# Recognition of a Methylocystis phosphohydrolase by a minibinder

A site that mixes exposed hydrophobic groups with charged side chains and polar loops poses a double problem: a binder must cover the former while compensating the latter for any water it displaces. The metal-dependent HD superfamily phosphohydrolase from Methylocystis presented such a surface to an 84-residue minibinder.

Target sequence: MNTPQIKSRYWVPLQASHRAGAWEALDAAYGDFGRAYHSWRHISDLLQAFDELAALAARPELIATAIFWHDVVYRTRGSGESRRADFLNVQDSADLFQSYTLMNSADVEAVREMIMATTNHLEAKASKERYAGFSRDLDLFVDLDLSPLALPWEQFAANFQDIRFEFSWIPKEVFNAGQAAFLRNLLSHEDRLFRRPETIKMWREAALINIRHCLNNLSMGDVGAPQCP

Starting binder sequence: MELSKEEMLKAIKYILSFMASGGYFMNKPLTKEEYKERKKIFTPERLRKILKNEEFKKLFNEILNEKAFGEDAYEYAEKVVEEI

Predicted structure:
Amino acid sequence: MNTPQIKSRYWVPLQASHRAGAWEALDAAYGDFGRAYHSWRHISDLLQAFDELAALAARPELIATAIFWHDVVYRTRGSGESRRADFLNVQDSADLFQSYTLMNSADVEAVREMIMATTNHLEAKASKERYAGFSRDLDLFVDLDLSPLALPWEQFAANFQDIRFEFSWIPKEVFNAGQAAFLRNLLSHEDRLFRRPETIKMWREAALINIRHCLNNLSMGDVGAPQCP
Amino acid sequence: MELSKEEMLKAIKYILSFMASGGYFMNKPLTKEEYKERKKIFTPERLRKILKNEEFKKLFNEILNEKAFGEDAYEYAEKVVEEI
Repeated sequence: MNTPQIKSRYWVPLQASHRAGAWEALDAAYGDFGRAYHSWRHISDLLQAFDELAALAARPELIATAIFWHDVVYRTRGSGESRRADFLNVQDSADLFQSYTLMNSADVEAVREMIMATTNHLEAKASKERYAGFSRDLDLFVDLDLSPLALPWEQFAANFQDIRFEFSWIPKEVFNAGQAAFLRNLLSHEDRLFRRPETIKMWREAALINIRHCLNNLSMGDVGAPQCP
Repeated sequence: MELSKEEMLKAIKYILSFMASGGYFMNKPLTKEEYKERKKIFTPERLRKILKNEEFKKLFNEILNEKAFGEDAYEYAEKVVEEI
């Protein structure tokens, strides 16, 4: 889906709840050449996956808003050439959303909590029931953000390479060791991979197959193997 | 390859500080000073040799399987290295 189609189909319905300039800020971020994975492609994938599940949402407009804003600030490298803490990207993304939203304070806090939940996909849960169905909406949003793990293998592998590009400043061996560690952690907690009964049915087994496939490829040349497939 | 306990722990923490997938890091970053030191000590060539070392791989995989991330990950790595 191209950027004009994303705007007309998914953003125009949300436009009235945002200040002028919000779309331009999103487009500047997600259209940046350095955003190989955390780009409009990622946002489009989540929005299209959400189309299939929108009937499950109590407040689908809040979930769609969280999808647009959750990765808007994304840098892998901090000042001084060390890595950036993920919390800062997610916090800055929530803050940028807040600077553009015209929503009431209760809805702002709900969207912010959804965005912040992406710092801990396996364990984050609703701090309180901000509206009827909030806990279920939070779970659905977290599941949507992990849904790329369940894509066909060829797309999973392409995503791995695009994430590698965003981390190209890190030695390949360190990157691969980190990816293997993350994927092994998901396997160790496979009963928590996806939260909603519907997403478990749709995505869990496909994601586990991909994770095992990727780990096998990473281990074929030991920890120093150059890439997944 | 000959690695002291101190050097082994520094290598493990260096790698753990870059554990990330899907756009998030699992562990606290090293300080700016620590990162500069580790980057200088662990050149890409040297790190490649360390990662291929069978004893290091066994130890590092033990840490990864048990406690790969979170506030306790560095402390767990310290414990495991101390016990060898």

All structures and binding outcomes here were computed rather than measured. Each design was made from and compared with the reference, the best binder up to that point, and its mutations were carried forward only if it became the new reference.

## The central loop and its flanking helices

For F to Q at position 18, predicted binding to the target was lower. In the binder's first helix, F18 had rested against target R83, I170 and V174. The glutamine design could not be placed reliably, so its contacts were unknown, but a polar amide was probably a poor substitute for a ring on this largely nonpolar patch.

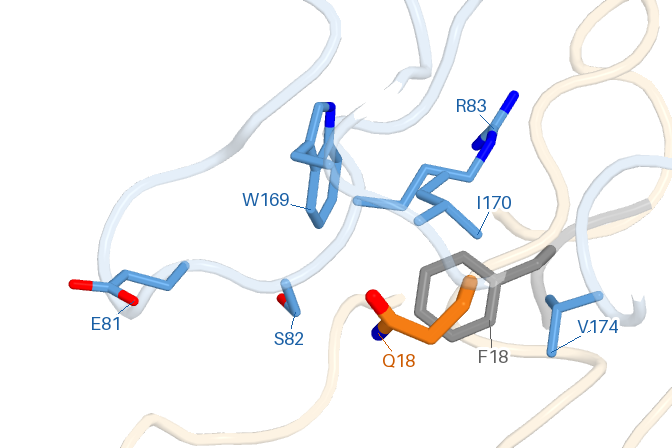
F to Q at position 18, with the old side chain gray, the new one orange, and target residues including R83, I170 and V174 blue. These views use one predicted model apiece and draw its polar contacts as dashes; the discussion ignores those that don't recur across predictions.

On changing Y to L at position 35, modelled binding went down. This second-helix tyrosine had lain against target E81 and S82 and hydrogen-bonded to the E81 backbone. No dependable complex emerged with leucine, which lacked both the reach and the hydroxyl for that arrangement.

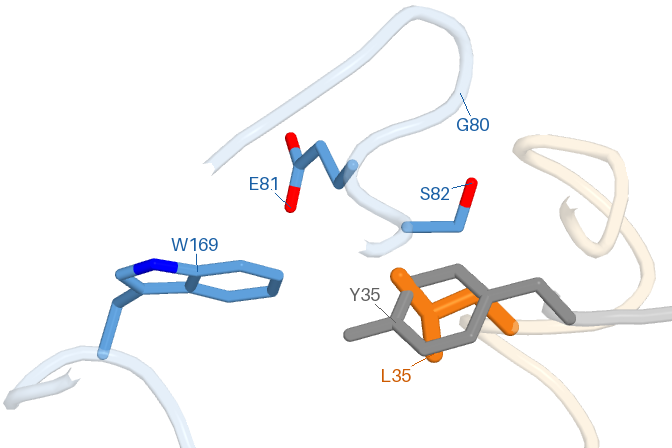
Y to L at position 35, beside target E81, S82 and W169.

The binder was next changed by N to E at position 27 and L to K at position 51. What followed was a predicted impairment, with no settled binding geometry. Loop residue N27 had bonded through its backbone to target R83, while L51, in the third helix, had only grazed target E173 and V223. Neither mutation could be blamed individually.

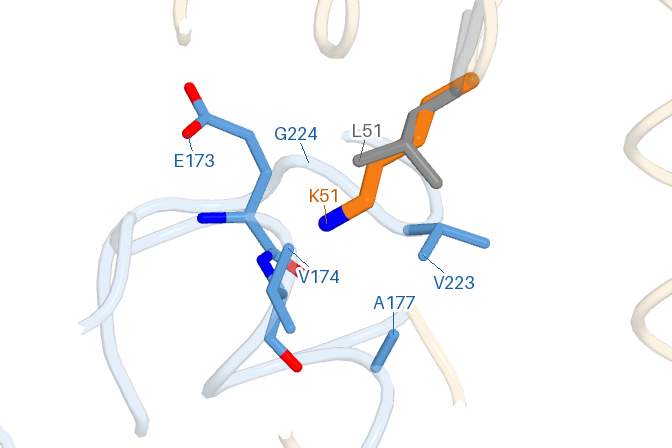
L to K at position 51, overlaid on the reference pose near target E173, A177 and V223.

With Y to E at position 24, the computed association seemed to deteriorate. This loop tyrosine had contacted target D86 and H121, its backbone hydrogen-bonding to D86. The variant's placement was uncertain, but exchanging a ring for a negative charge beside an aspartate was plausibly unfavorable.

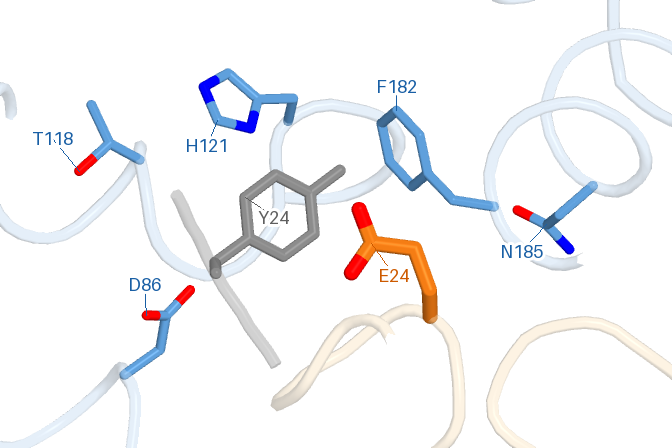
Y to E at position 24, overlaid on the reference pose near target D86 and H121.

For Y to K at position 24, predicted binding was also lower, again without a clear pose. Lysine might have complemented target D86, yet both charges lost ground, suggesting that the loss of tyrosine mattered more than the sign of its replacement.

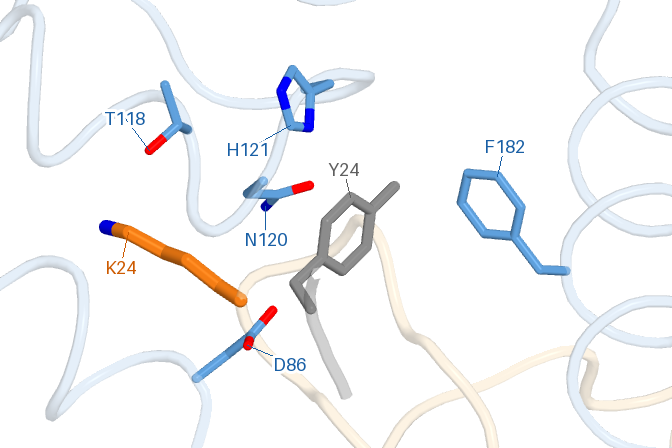
Y to K at position 24, overlaid on the reference pose near target D86, N120 and H121.

## The charged rim and the tyrosine contacts

On changing R to K at position 48 and N to D at position 65, modelled binding went up sharply, and this design became the reference. In the third helix, R48 had formed a salt bridge with target E173; K48 touched E173 and V223 without that bridge. In the fourth helix, N65 had lacked a consistent partner, whereas D65 formed a salt bridge with target R184 and a hydrogen bond to S188.

Elsewhere, binder M19 shifted from target G178 to N185, binder Y24 gained contacts with target H70 and D71, and binder F25 lost its backbone bond to target D86. The aspartate's pairing offered an attractive explanation, but neither mutation was tested alone.

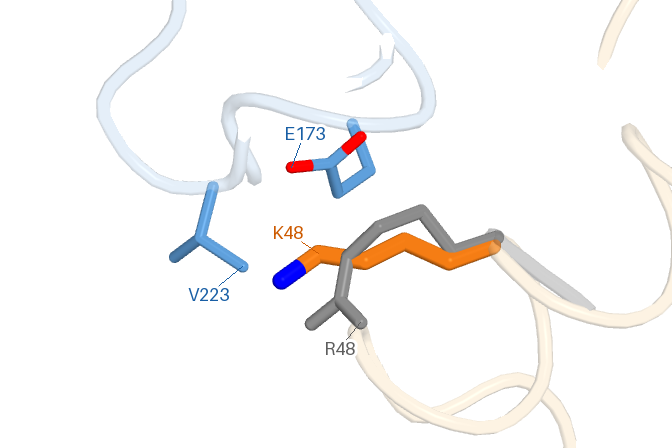
R to K at position 48 near target E173 and V223, with the old binder overlaid on the new pose.

The binder was then changed by Y to F at position 24 and L to I at position 47. Severe predicted impairment followed, leaving no trustworthy pose. In the reference, Y24 hydrogen-bonded to target H70, D71 and D145, and third-helix L47 leaned on target E173 and V174. The missing hydroxyl, the altered branching or both could have been responsible.

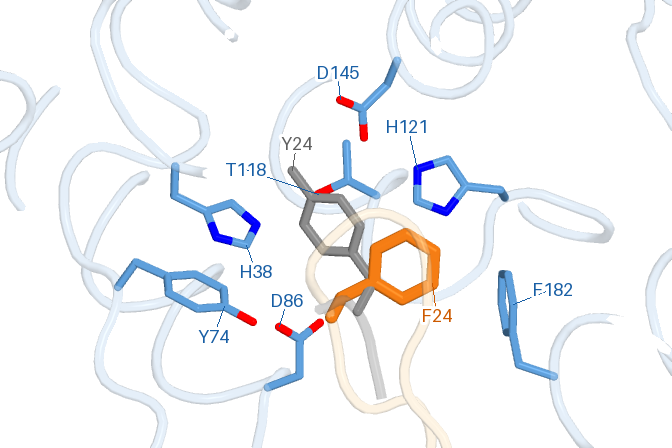
Y to F at position 24, among target H38, Y74, H121 and D145.

With Y to F at position 35 and K to R at position 48, the computed association seemed to deteriorate greatly. Y35 had touched target E81, S82 and W169, and K48 had touched target E173 and V223. Those contacts did not explain why two conservative mutations cost so much, and the variant gave no reliable structure to consult.

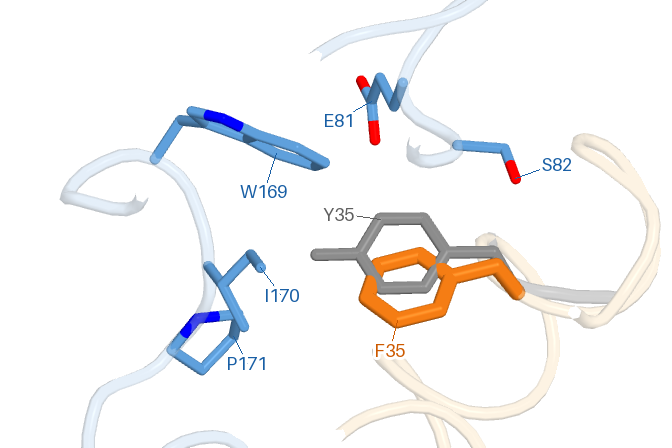
Y to F at position 35, overlaid on the reference pose near target E81, S82 and W169.

For Y to F at position 24 alone, predicted binding was far lower and the pose unresolved. Removing the hydroxyl was therefore enough for a large loss, even with binder L47 intact. Phenylalanine kept the ring but presumably forfeited the hydrogen bonds to target H70, D71 and D145.

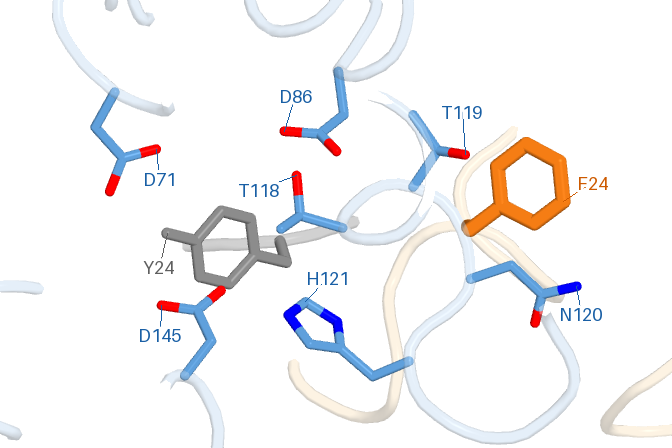
Y to F at position 24, overlaid on the reference pose near target D71, H121 and D145.

## Around target R83 and E173

On changing P to D at position 29, modelled binding went down steeply, and no defined complex remained. This loop proline had sat against target R83 and A85. Despite the nearby arginine, aspartate was no substitute, perhaps because proline supplied both nonpolar surface and backbone rigidity.

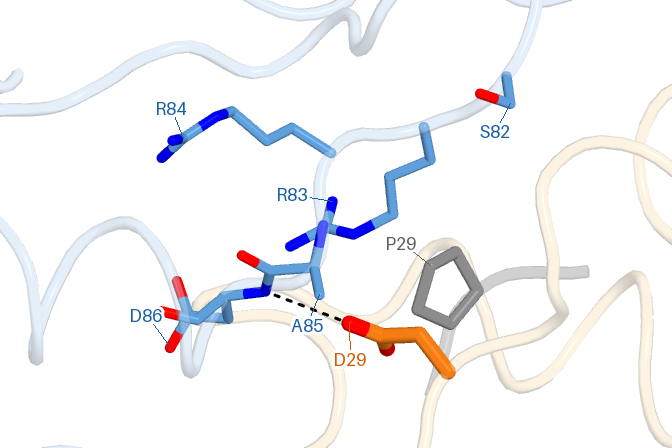
P to D at position 29, beside target R83, A85 and D86.

The binder was changed by S to E at position 17, and a large predicted impairment followed. This first-helix serine had bonded to target R83 through its backbone, which glutamate could in principle also have done. Crowding was possible, but with the variant's placement in doubt, the contacts left the loss unexplained.

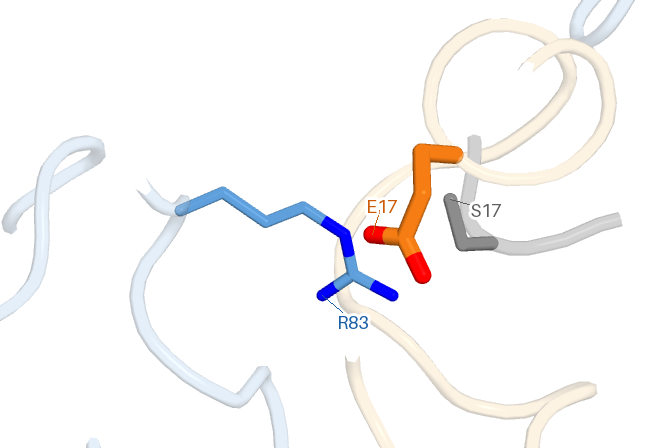
S to E at position 17, overlaid on the reference pose beside target R83.

With K to I at position 48, the computed association seemed to deteriorate markedly, and the binder found no convincing position. Lysine had offered a flexible chain to target V223 and a positive charge near target E173. Short, branched and uncharged, isoleucine probably suited this mixed surface less well.

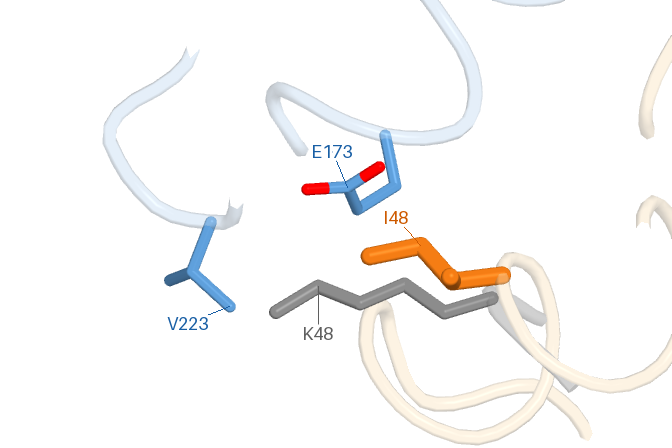
K to I at position 48, overlaid on the reference pose near target E173 and V223.

For K to T at position 32, predicted binding was higher, and this design became the reference. In the second helix, K32 had simply touched target G80, whereas T32 hydrogen-bonded to the backbone of target E81. Binder K36 also gained a salt bridge with E81, while binder Y24 lost its packing against target D71. The short hydroxyl-bearing side chain may have helped seat the helix against this target loop.

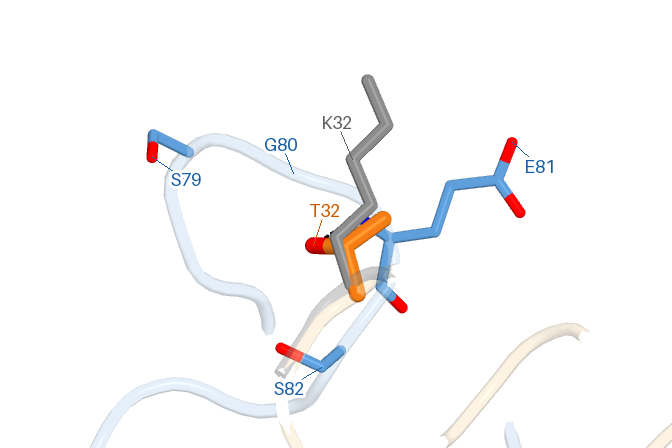
K to T at position 32, beside target S79, G80, E81 and S82.

## The first helix and the loop beyond it

On changing A to I at position 20, modelled binding went down sharply. Loop residue A20 had made a backbone hydrogen bond to target Q179. No reliable geometry was obtained with isoleucine, whose bulk may have prevented so close a main-chain approach.

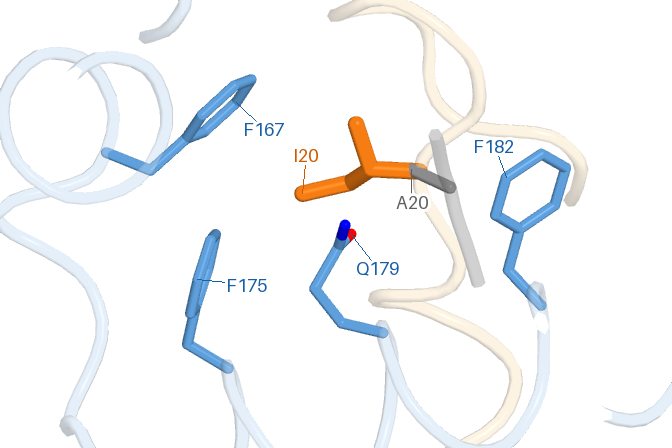
A to I at position 20, among target F167, F175, Q179 and F182.

The binder was changed by Y to D at position 24. What followed was heavy predicted impairment and an indeterminate pose. In this reference, Y24 lay along target T118 through H121 and hydrogen-bonded to the backbones of T119, N120 and H121. Like the earlier replacements, aspartate lacked the combination of ring and hydroxyl that this position apparently preferred.

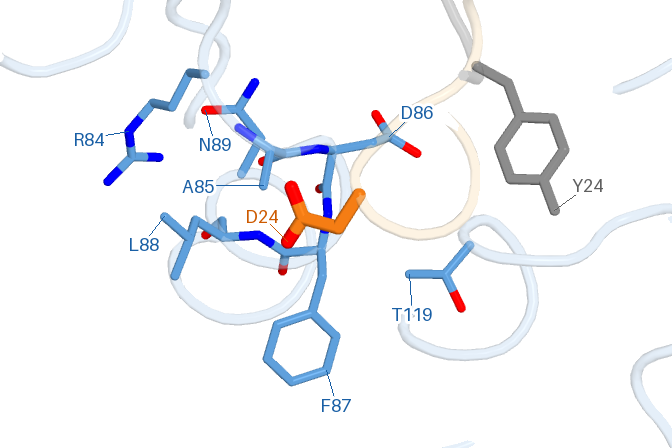
Y to D at position 24, overlaid on the reference pose near target D86 and T119.

With I to L at position 15, the computed association seemed to deteriorate greatly, leaving no credible pose. In the first helix, I15 had rested on target A177. That contact hardly explained such sensitivity to an isomer, although side-chain shape might have mattered at the interface or within the binder.

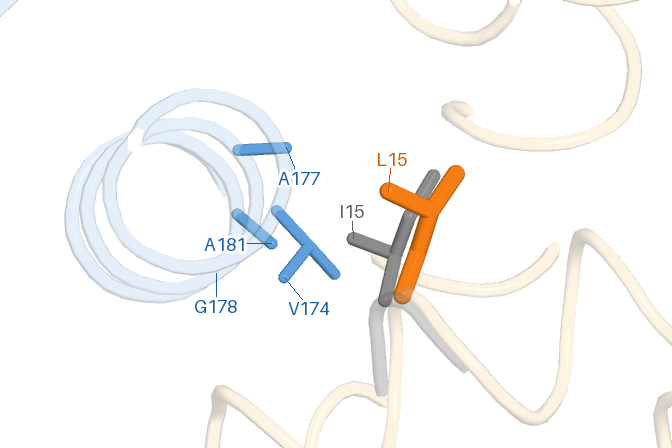
I to L at position 15, overlaid on the reference pose near target V174, A177 and A181.

For A to G at position 20, predicted binding was higher, and the mutation was kept. G20 preserved the backbone bond to target Q179, and binder F18 gained its own backbone bond to that residue. Binder Y24 and F25 acquired contacts with target F182 and F175, respectively, while binder F69 left target N185. Together with the isoleucine result, this suggested that minimal bulk or greater backbone freedom let the loop settle more closely.

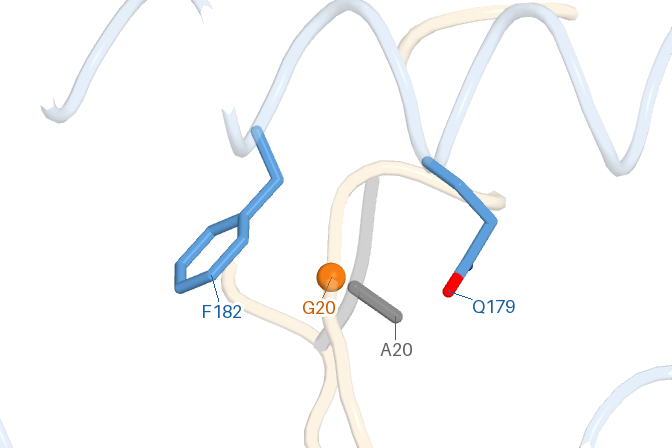
A to G at position 20, beside target Q179 and F182.

## The whole interface

The best design overall combined A to G at position 20, K to T at position 32, R to K at position 48 and N to D at position 65. Its interface was modelled with confidence, and its predicted binding far exceeded that of the starting binder.

Final binder sequence: MELSKEEMLKAIKYILSFMGSGGYFMNKPLTTEEYKERKKIFTPERLKKILKNEEFKKLFNEILDEKAFGEDAYEYAEKVVEEI

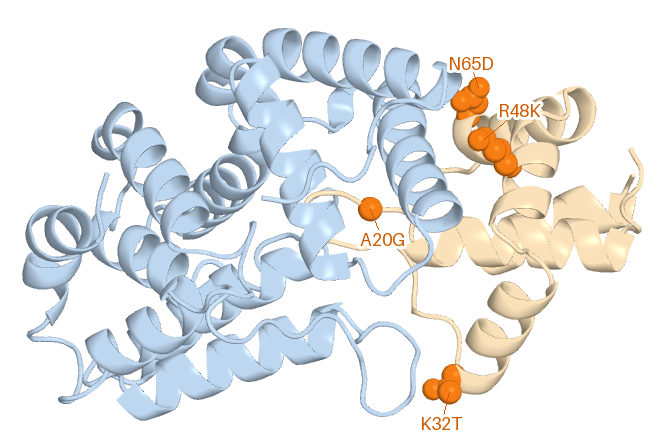
The final complex, with the target pale blue, the binder pale orange and the side chains that differ from the start as orange spheres.

At the center, the predictions favored aromatic binder residues: F18 against target I170, V174 and F175, and Y24 beside target H121 and F182. Binder F25 also lay against target F167 and F175, although it was never varied. Around these rings, the preferred residues were isoleucine at position 15, serine at 17, glycine at 20 and proline at 29.

At the edges, they favored binder T32 and Y35 along the target's E81 loop and, as a pair, binder K48 near target E173 with binder D65 facing target R184 and S188. They argued against bulk at position 20, acids at 17 or 29, a polar amide at 18, a charge or a missing hydroxyl at 24, leucine at 15 or 35, and isoleucine at 48.